Student: The target is the bacterial ribonuclease VapC.

Target sequence: MIVDSSAMVAMLWKEPEAAPFLSAIIAAGGGLISAGNYLEASIVIDKQRDPAISAGLDNLLAELEIDIAPVTATQARLARQAYRDFGRGSGHPAKLNYGDCFAYALAVERGEPLLYKGDDFAHAGLARVVA

Starting minibinder sequence: NRSDAQDDADIEAGMELAAELMEENGASEEEIASFRASRSNSEEFAVLALDLLSIVVSGDESPEARQEARDKLKILKKVNRRMAQ

Modelled complex:
Amino acid sequence: MIVDSSAMVAMLWKEPEAAPFLSAIIAAGGGLISAGNYLEASIVIDKQRDPAISAGLDNLLAELEIDIAPVTATQARLARQAYRDFGRGSGHPAKLNYGDCFAYALAVERGEPLLYKGDDFAHAGLARVVA
Amino acid sequence: NRSDAQDDADIEAGMELAAELMEENGASEEEIASFRASRSNSEEFAVLALDLLSIVVSGDESPEARQEARDKLKILKKVNRRMAQ
Repeated sequence: MIVDSSAMVAMLWKEPEAAPFLSAIIAAGGGLISAGNYLEASIVIDKQRDPAISAGLDNLLAELEIDIAPVTATQARLARQAYRDFGRGSGHPAKLNYGDCFAYALAVERGEPLLYKGDDFAHAGLARVVA
Repeated sequence: NRSDAQDDADIEAGMELAAELMEENGASEEEIASFRASRSNSEEFAVLALDLLSIVVSGDESPEARQEARDKLKILKKVNRRMAQ
């Protein structure tokens, strides 16, 4: 499975969605996060300016066996097309932002379902991890 | 090469650990008995696993506390995998 930054943050903040997300990742035996989404999540977490909280992101990845996938040129082209089709100003209800395009591209390139919070990708035609 | 007997033992160990964690969290004997009788425990296991995960990932917890939580989480992960199948 591919893990969006929204799912990582939800687990670290113990949001209501965290428990079903955790269960889904355990059942899958791990996952992938795009390096773009890793940075996105780290920016959110590191805003607290607390080394103990900042350590939590890498500890979470290690415990859940989530690997960081590199952003490739192929993914960049897929992400560009995703932004044209679903980005802000496209007229499409998905309204993907910059970070969403990394998760989209990795999911499409790998042919794997995406784990995400809320409705961020609901209309983008991706398989969703059932949590 | 796991057997049905080993699967049952893993589930039983996870159920016992979950009941112990519930007791430590202040659950009543009635709540624990209801949990043991339930056939649909996946949400409860996920919540308990999340609590243990919070300890495992915390930079503020001692190495001993984190290792103890990690060991317990491993037990609950086995039950979670069985319930997902």

Every structure and every effect on binding discussed here comes from calculation rather than measurement.

The first round is p.Val57Ile. In binder helix 3, Val57 lies against target Asn59 and Leu60, with a backbone hydrogen bond to Asn59. What happens?

Tutor: The mutation is predicted to be neutral, so the parent sequence, our best design so far, stays. Isoleucine makes the same contacts, so its extra carbon seems to add little. Nearby, binder Gly59 loses its backbone hydrogen bond to target Ala52.

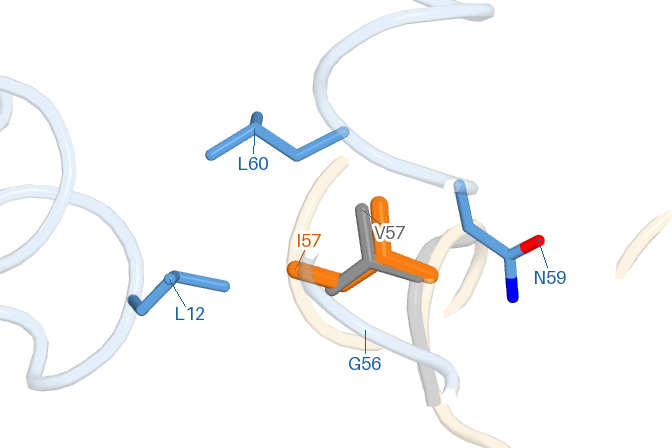
Binder p.Val57Ile with the old side chain in gray, the new one in orange, and target Leu12, Gly56, Asn59 and Leu60 in blue. These views use one predicted model apiece and draw its polar contacts as dashes; only those that persist from model to model count as bonds in the text.

Student: What about p.Ser40Asp with p.Ser58Asn? Both serines sit in binder loops, without lasting target contact.

Tutor: Predicted affinity increases, and both mutations join the parent sequence. Asp40 stays off the target, while Asn58 grazes target Ala52. Binder Ser54 now meets target Lys14, and binder Val57 reaches target Leu12 and Gly56. Helix 3 may sit more snugly, though neither mutation can be credited alone.

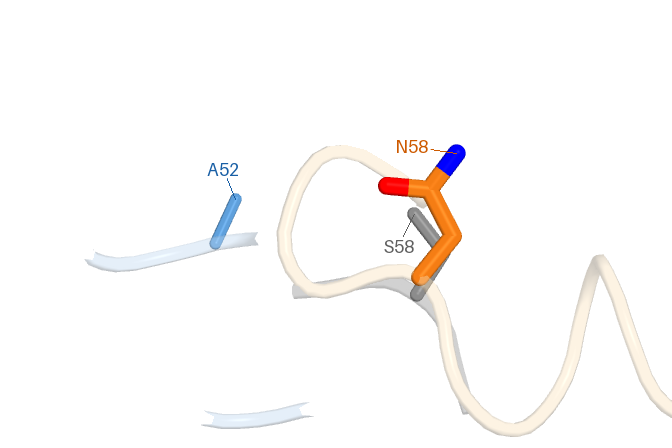
Binder p.Ser58Asn beside target Ala52.

Student: Next come p.Leu50Trp, p.Asp60Phe, p.Arg81Ser and p.Ala84Arg. Leu50 in helix 3 nestles among target Lys14, Ala18, Ala19 and Leu22, and loop residue Asp60 touches target Ala52 near target Asp50. In helix 4, Arg81 meets target Ile26 and Ala84 brushes target Ala27.

Tutor: This variant severely underperforms in silico and is dropped. No reliable bound arrangement emerges, so there are no new contacts to interpret. Tryptophan may be too bulky for the leucine's niche, but any of the four mutations could contribute.

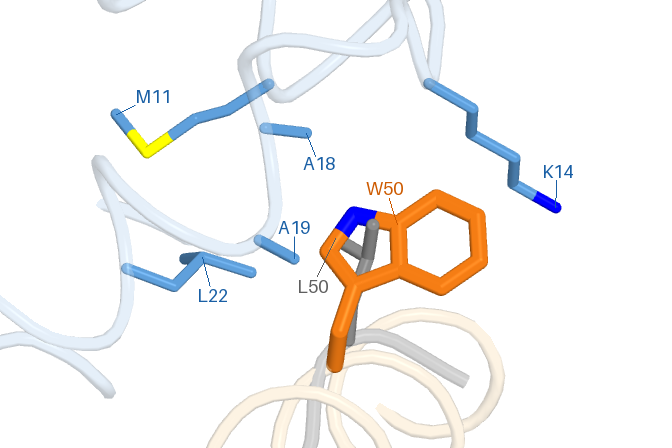
Binder p.Leu50Trp with target Met11, Lys14, Ala18, Ala19 and Leu22.

Student: And p.Val47Leu, p.Ala49Leu, p.Asp51Tyr and p.Asp60Phe? Along helix 3, Val47 grazes target Ala19, Ala49 grazes target Leu22, and Asp51 forms a salt bridge with target Lys14. Asp60 still rests on target Ala52.

Tutor: The calculation strongly disfavors them, and the parent sequence stands. Leu47 contacts target Ala19, Leu49 covers target Leu22, Ser23 and Ile26, and Phe60 meets target Asp50 and Ala52. However, Tyr51 has no stable partner, binder Val57 loses target Leu12 and Gly56, and binder Gly59 loses its hydrogen bond. The added hydrophobic contact apparently cannot repay these losses, which include the salt bridge.

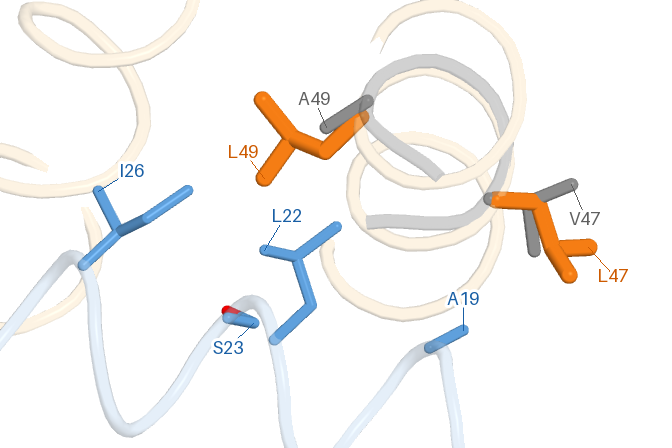
Binder p.Ala49Leu and p.Val47Leu with target Ala19, Leu22, Ser23 and Ile26.

Student: Then p.Val57Ile returns, now that the valine touches target Leu12, Gly56, Asn59 and Leu60. How does it fare?

Tutor: Predicted affinity is about the same, and valine stays. Ile57 keeps target Asn59 and Leu60 and adds a backbone hydrogen bond to the former, but the other two contacts go, as does binder Gly59's hydrogen bond. Gains and losses may cancel.

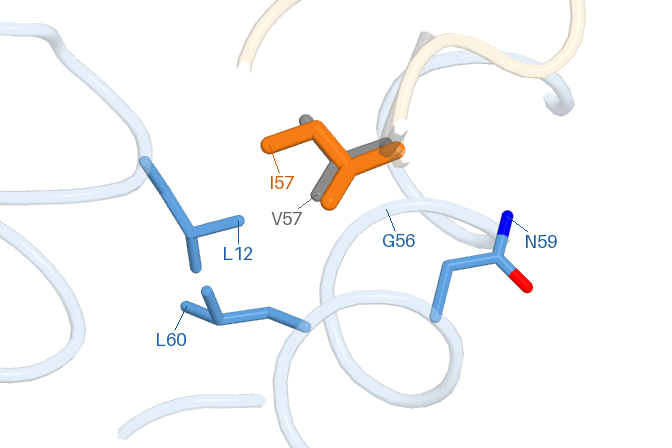
Binder p.Val57Ile among target Leu12, Gly56, Asn59 and Leu60.

Student: The next round combines p.Met15Thr, p.Ser42Thr, p.Val57Ile and p.Arg82Lys. Val57 starts with the same partners, while Met15, Ser42 and Arg82, in helices 1, 3 and 4, have no persistent ones on the target.

Tutor: The combination outperforms the parent sequence in silico, and all four are carried forward. Thr15 and Lys82 remain unengaged, Thr42 brushes target Ser23, and Ile57 behaves as before. Binder Asn80 settles against target Ser23, and binder Arg81 hydrogen-bonds to the backbone of target Ile26, while binder Gly59 and Arg66 lose hydrogen bonds. These mixed changes do not clearly explain the gain.

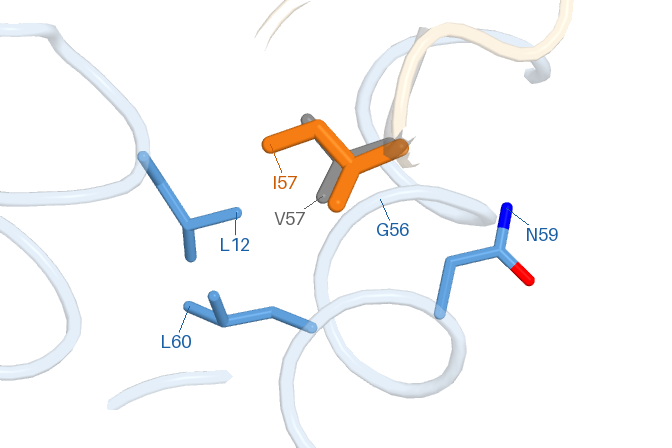
Binder p.Val57Ile, one of this round's mutations, with target Leu12, Gly56, Asn59 and Leu60.

Student: What does p.Val47Lys do, where the valine only skims target Ala19?

Tutor: It is predicted to be neutral and is not kept. Lysine skims the same residue, suggesting a peripheral position where a charge can stay in water.

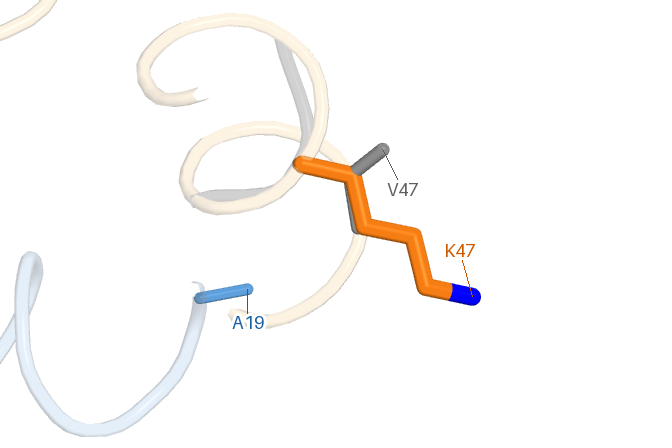
Binder p.Val47Lys beside target Ala19.

Student: And p.Ala84Ser, near the binder's C terminus, where alanine lightly touches target Ala27?

Tutor: The calculation has no real preference, so alanine remains. Serine makes the same faint contact, and its hydroxyl apparently finds nothing useful to bond with.

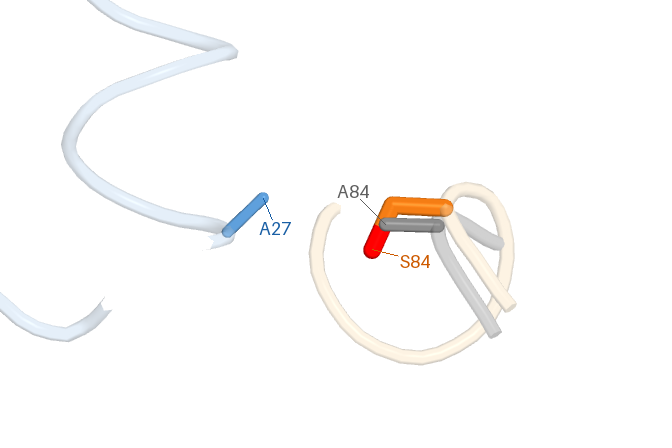
Binder p.Ala84Ser beside target Ala27.

Student: Now p.Asp51Arg with p.Arg70Tyr. Asp51 forms a salt bridge with target Lys14, and Arg70, in helix 4, forms one with target Glu63.

Tutor: Predicted affinity decreases sharply, and both are discarded. Arg51 finds no stable partner, and Tyr70 touches target Glu63 without pairing charges. Binder Leu50 also loses target Lys14, although binder Ala84 sits closer against target Ala27. Losing both bridges and placing a positive charge near a lysine probably hurts, but the two mutations' effects are not separated.

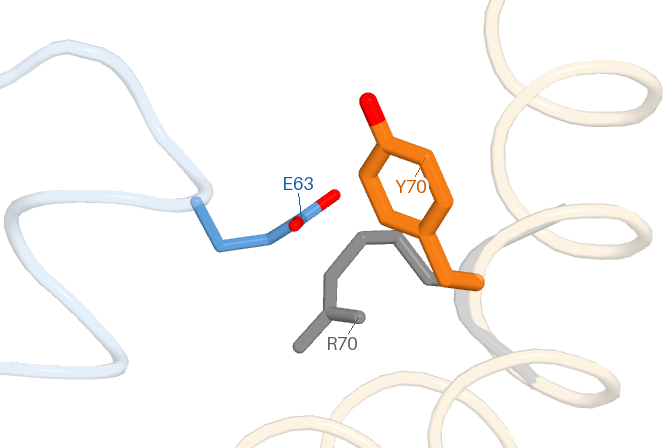
Binder p.Arg70Tyr beside target Glu63.

Student: What about p.Asn80Leu? This helix 4 asparagine touches target Ser23 and Ile26, and hydrogen-bonds to that serine's side chain and backbone.

Tutor: It is predicted to be beneficial and enters the parent sequence. Leu80 keeps only the contact with target Ile26, and binder Arg81 loses its hydrogen bond to that residue's backbone. A likely reading is that leucine suits the nonpolar isoleucine, whereas asparagine's hydrogen bonds do little more than replace those it would make with water.

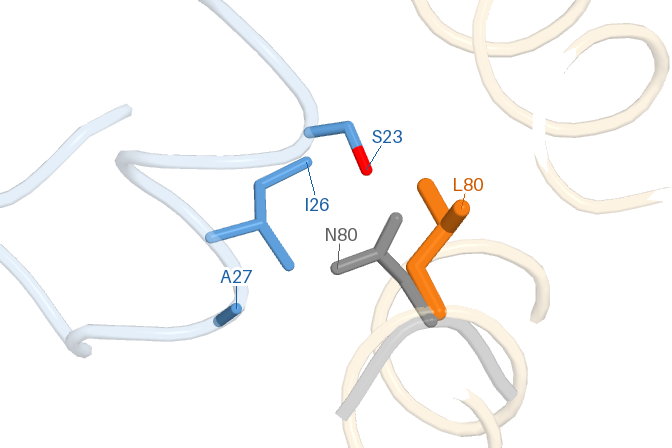
Binder p.Asn80Leu with target Ser23, Ile26 and Ala27.

Student: One helical turn away is p.Lys77Tyr. The lysine lies along target Ile26 and engages target Glu63 through a salt bridge and a hydrogen bond to its backbone.

Tutor: That is predicted to be strongly deleterious, so lysine stays. Tyr77 retains target Ile26 but loses both links to target Glu63. Lysine seems to do two jobs, offering a hydrocarbon stem to the isoleucine and a charged tip to the glutamate, and tyrosine covers only the nonpolar one.

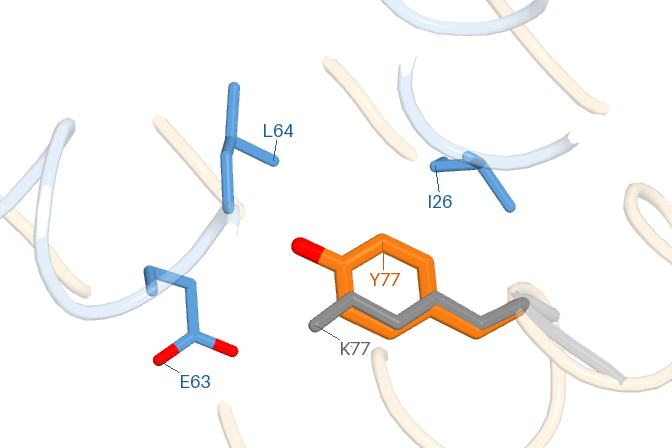
Binder p.Lys77Tyr with target Ile26, Glu63 and Leu64.

Student: Back in helix 3, how do p.Ala49Arg and p.Ser54Arg fare? Ala49 just reaches target Leu22, and Ser54 rests against target Lys14.

Tutor: They underperform badly in silico and are dropped. The binder cannot be placed with confidence, so any explanation is tentative. Two long, positive side chains may crowd the interface, one near a hydrophobic leucine and the other near a like charge.

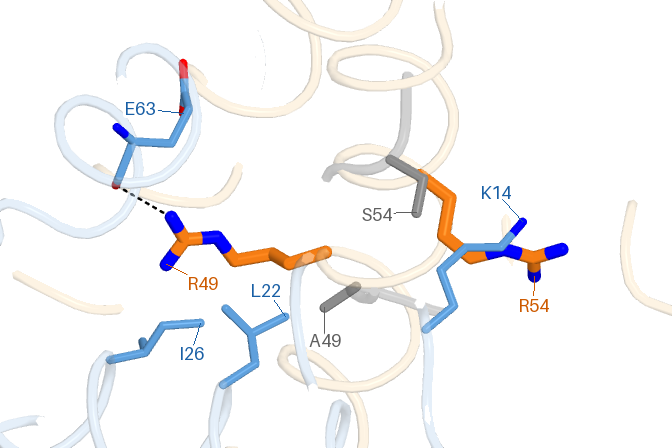
Binder p.Ala49Arg and p.Ser54Arg with target Lys14, Leu22, Ile26 and Glu63.

Student: Next are p.Ile57Ser and p.Lys77Asn. Ile57 contacts target Asn59 and Leu60, and Lys77 spans target Ile26 and Glu63.

Tutor: The pair is heavily disfavored by the calculation and is not retained. Ser57 touches only target Gly56 and Asn77 only target Ile26, while binder Leu53 picks up target Leu64. As with tyrosine, position 77 loses its hold on the glutamate, which plausibly matters. Shrinking the hydrophobic side chain at 57 may add to the cost.

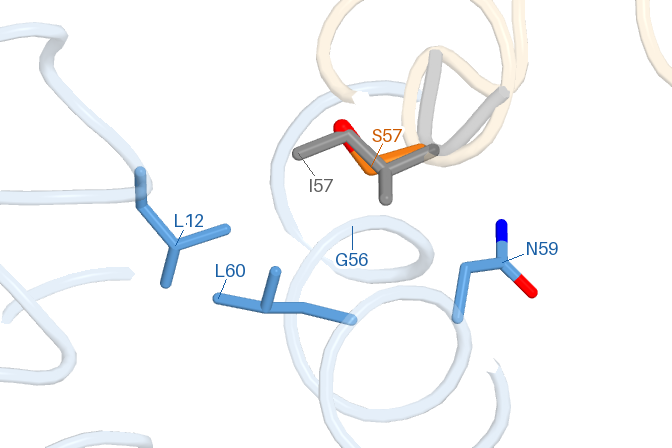
Binder p.Ile57Ser with target Leu12, Gly56, Asn59 and Leu60.

Student: And p.Asp60Trp? The loop aspartate touches target Ala52 and sits near the like charge of target Asp50.

Tutor: Predicted affinity hardly moves, and the parent sequence stands. Trp60 lies against both target residues and hydrogen-bonds to the aspartate. The contacts do not explain the lack of gain, though water may already screen the original repulsion.

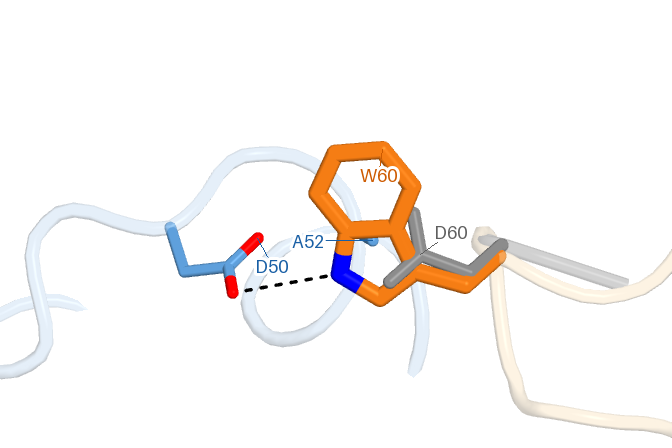
Binder p.Asp60Trp with target Asp50 and Ala52.

Student: What happens with p.Arg70Lys, at the arginine that bridges to target Glu63?

Tutor: It comes out neutral in silico, and arginine stays. Lys70 still touches the glutamate, but without a salt bridge. That particular bridge therefore looks dispensable, at least while a positive charge remains nearby.

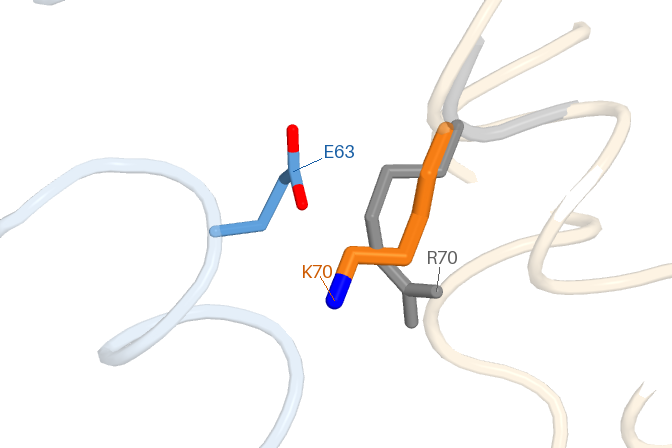
Binder p.Arg70Lys beside target Glu63.

Student: Another round brings p.Leu50Asp, p.Ala69Leu, p.Leu73Val and p.Leu80Val. Leu50 sits among target Lys14, Ala18, Ala19 and Leu22. In helix 4, Ala69 has no regular partner, Leu73 meets target Glu63, and Leu80 meets target Ile26.

Tutor: Predicted affinity decreases greatly, and none is kept. Asp50 trades its packing for a salt bridge with target Lys14, while binder Asp51 loses its own. Leu69 contacts target Glu63, Val73 scarcely reaches it, and Val80 meets target Ile26 and Ala27. The binder shifts, bringing its Phe45 onto the target and lifting its Ala46 off. A charge in the leucine's largely nonpolar niche is a plausible cause, though it is not tested alone.

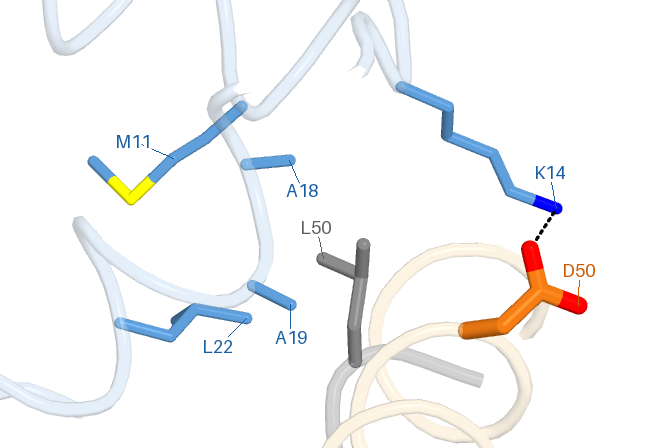
Binder p.Leu50Asp with target Met11, Lys14, Ala18, Ala19 and Leu22.

Student: And p.Leu50Met, starting from that same niche?

Tutor: The mutation is predicted to be neutral, so leucine remains. Methionine preserves the contacts with target Lys14, Ala18, Ala19 and Leu22, suggesting that a flexible hydrophobic side chain of similar size serves equally well.

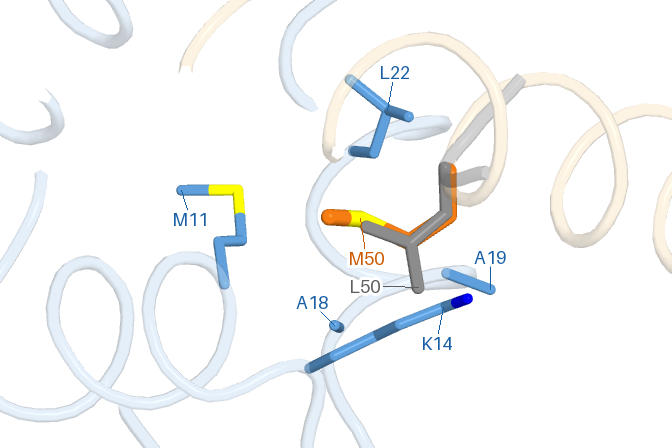
Binder p.Leu50Met with target Met11, Lys14, Ala18, Ala19 and Leu22.

Student: What about p.Arg66Asn? This helix 4 arginine makes only glancing contact with target Asn59.

Tutor: The calculation disfavors it, and arginine stays. Asn66 has no lasting target contact, and binder Asp60 is no longer beside target Asp50 and Ala52. Arginine may help position that loop, since its own slight contact hardly explains the loss.

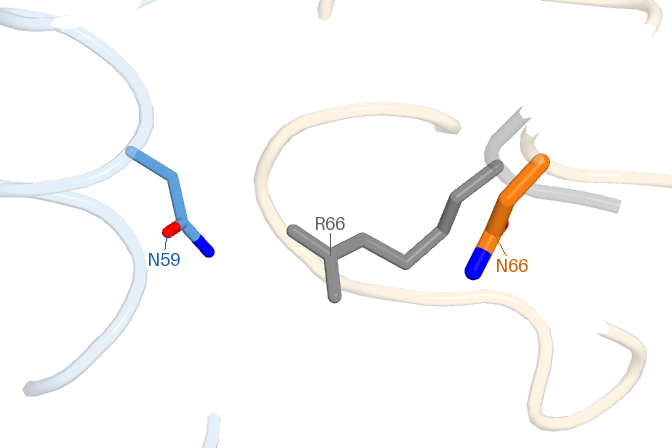
Binder p.Arg66Asn with target Asn59.

Student: Which design comes out best overall?

Tutor: The one carrying p.Met15Thr, p.Ser40Asp, p.Ser42Thr, p.Val57Ile, p.Ser58Asn, p.Asn80Leu and p.Arg82Lys. It far outperforms the starting design in silico, and its interface is predicted with confidence.

Final sequence: NRSDAQDDADIEAGTELAAELMEENGASEEEIASFRASRDNTEEFAVLALDLLSIVINGDESPEARQEARDKLKILKKVLRKMAQ

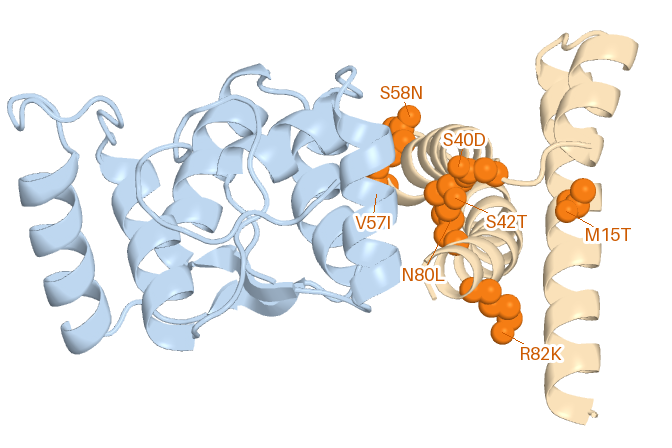
The final complex, with the target in pale blue, the binder in pale orange, and side chains that differ from the start as orange spheres.

Student: So what does this target want from a binder?

Tutor: The predictions favor medium-sized hydrophobic side chains on helices 3 and 4, flanked by complementary charges. Binder position 50 takes leucine or methionine against target Ala18, Ala19 and Leu22. Binder Leu53, never varied, spans target Leu22, Leu60 and Glu63. Valine or isoleucine at binder position 57 covers target Asn59 and Leu60, and at position 80 leucine is favored over asparagine beside target Ile26.

Among the charges, binder Lys77 facing target Glu63 has the clearest support. Binder Asp51 facing target Lys14 also looks valuable, although it is only replaced alongside other mutations. Arginine or lysine serves at binder position 70, and binder Arg66 is worth keeping. The single mutations at binder positions 47, 60 and 84 make little computed difference.

The calculation disfavors variants that remove the charge at binder position 51 or 77, put tryptophan or aspartate at 50, or add arginines at 49 and 54, though most of that evidence comes from combined mutations. In these predictions, extra contacts elsewhere do not make up for disturbing the hydrophobic center or the key charge pairs beside it.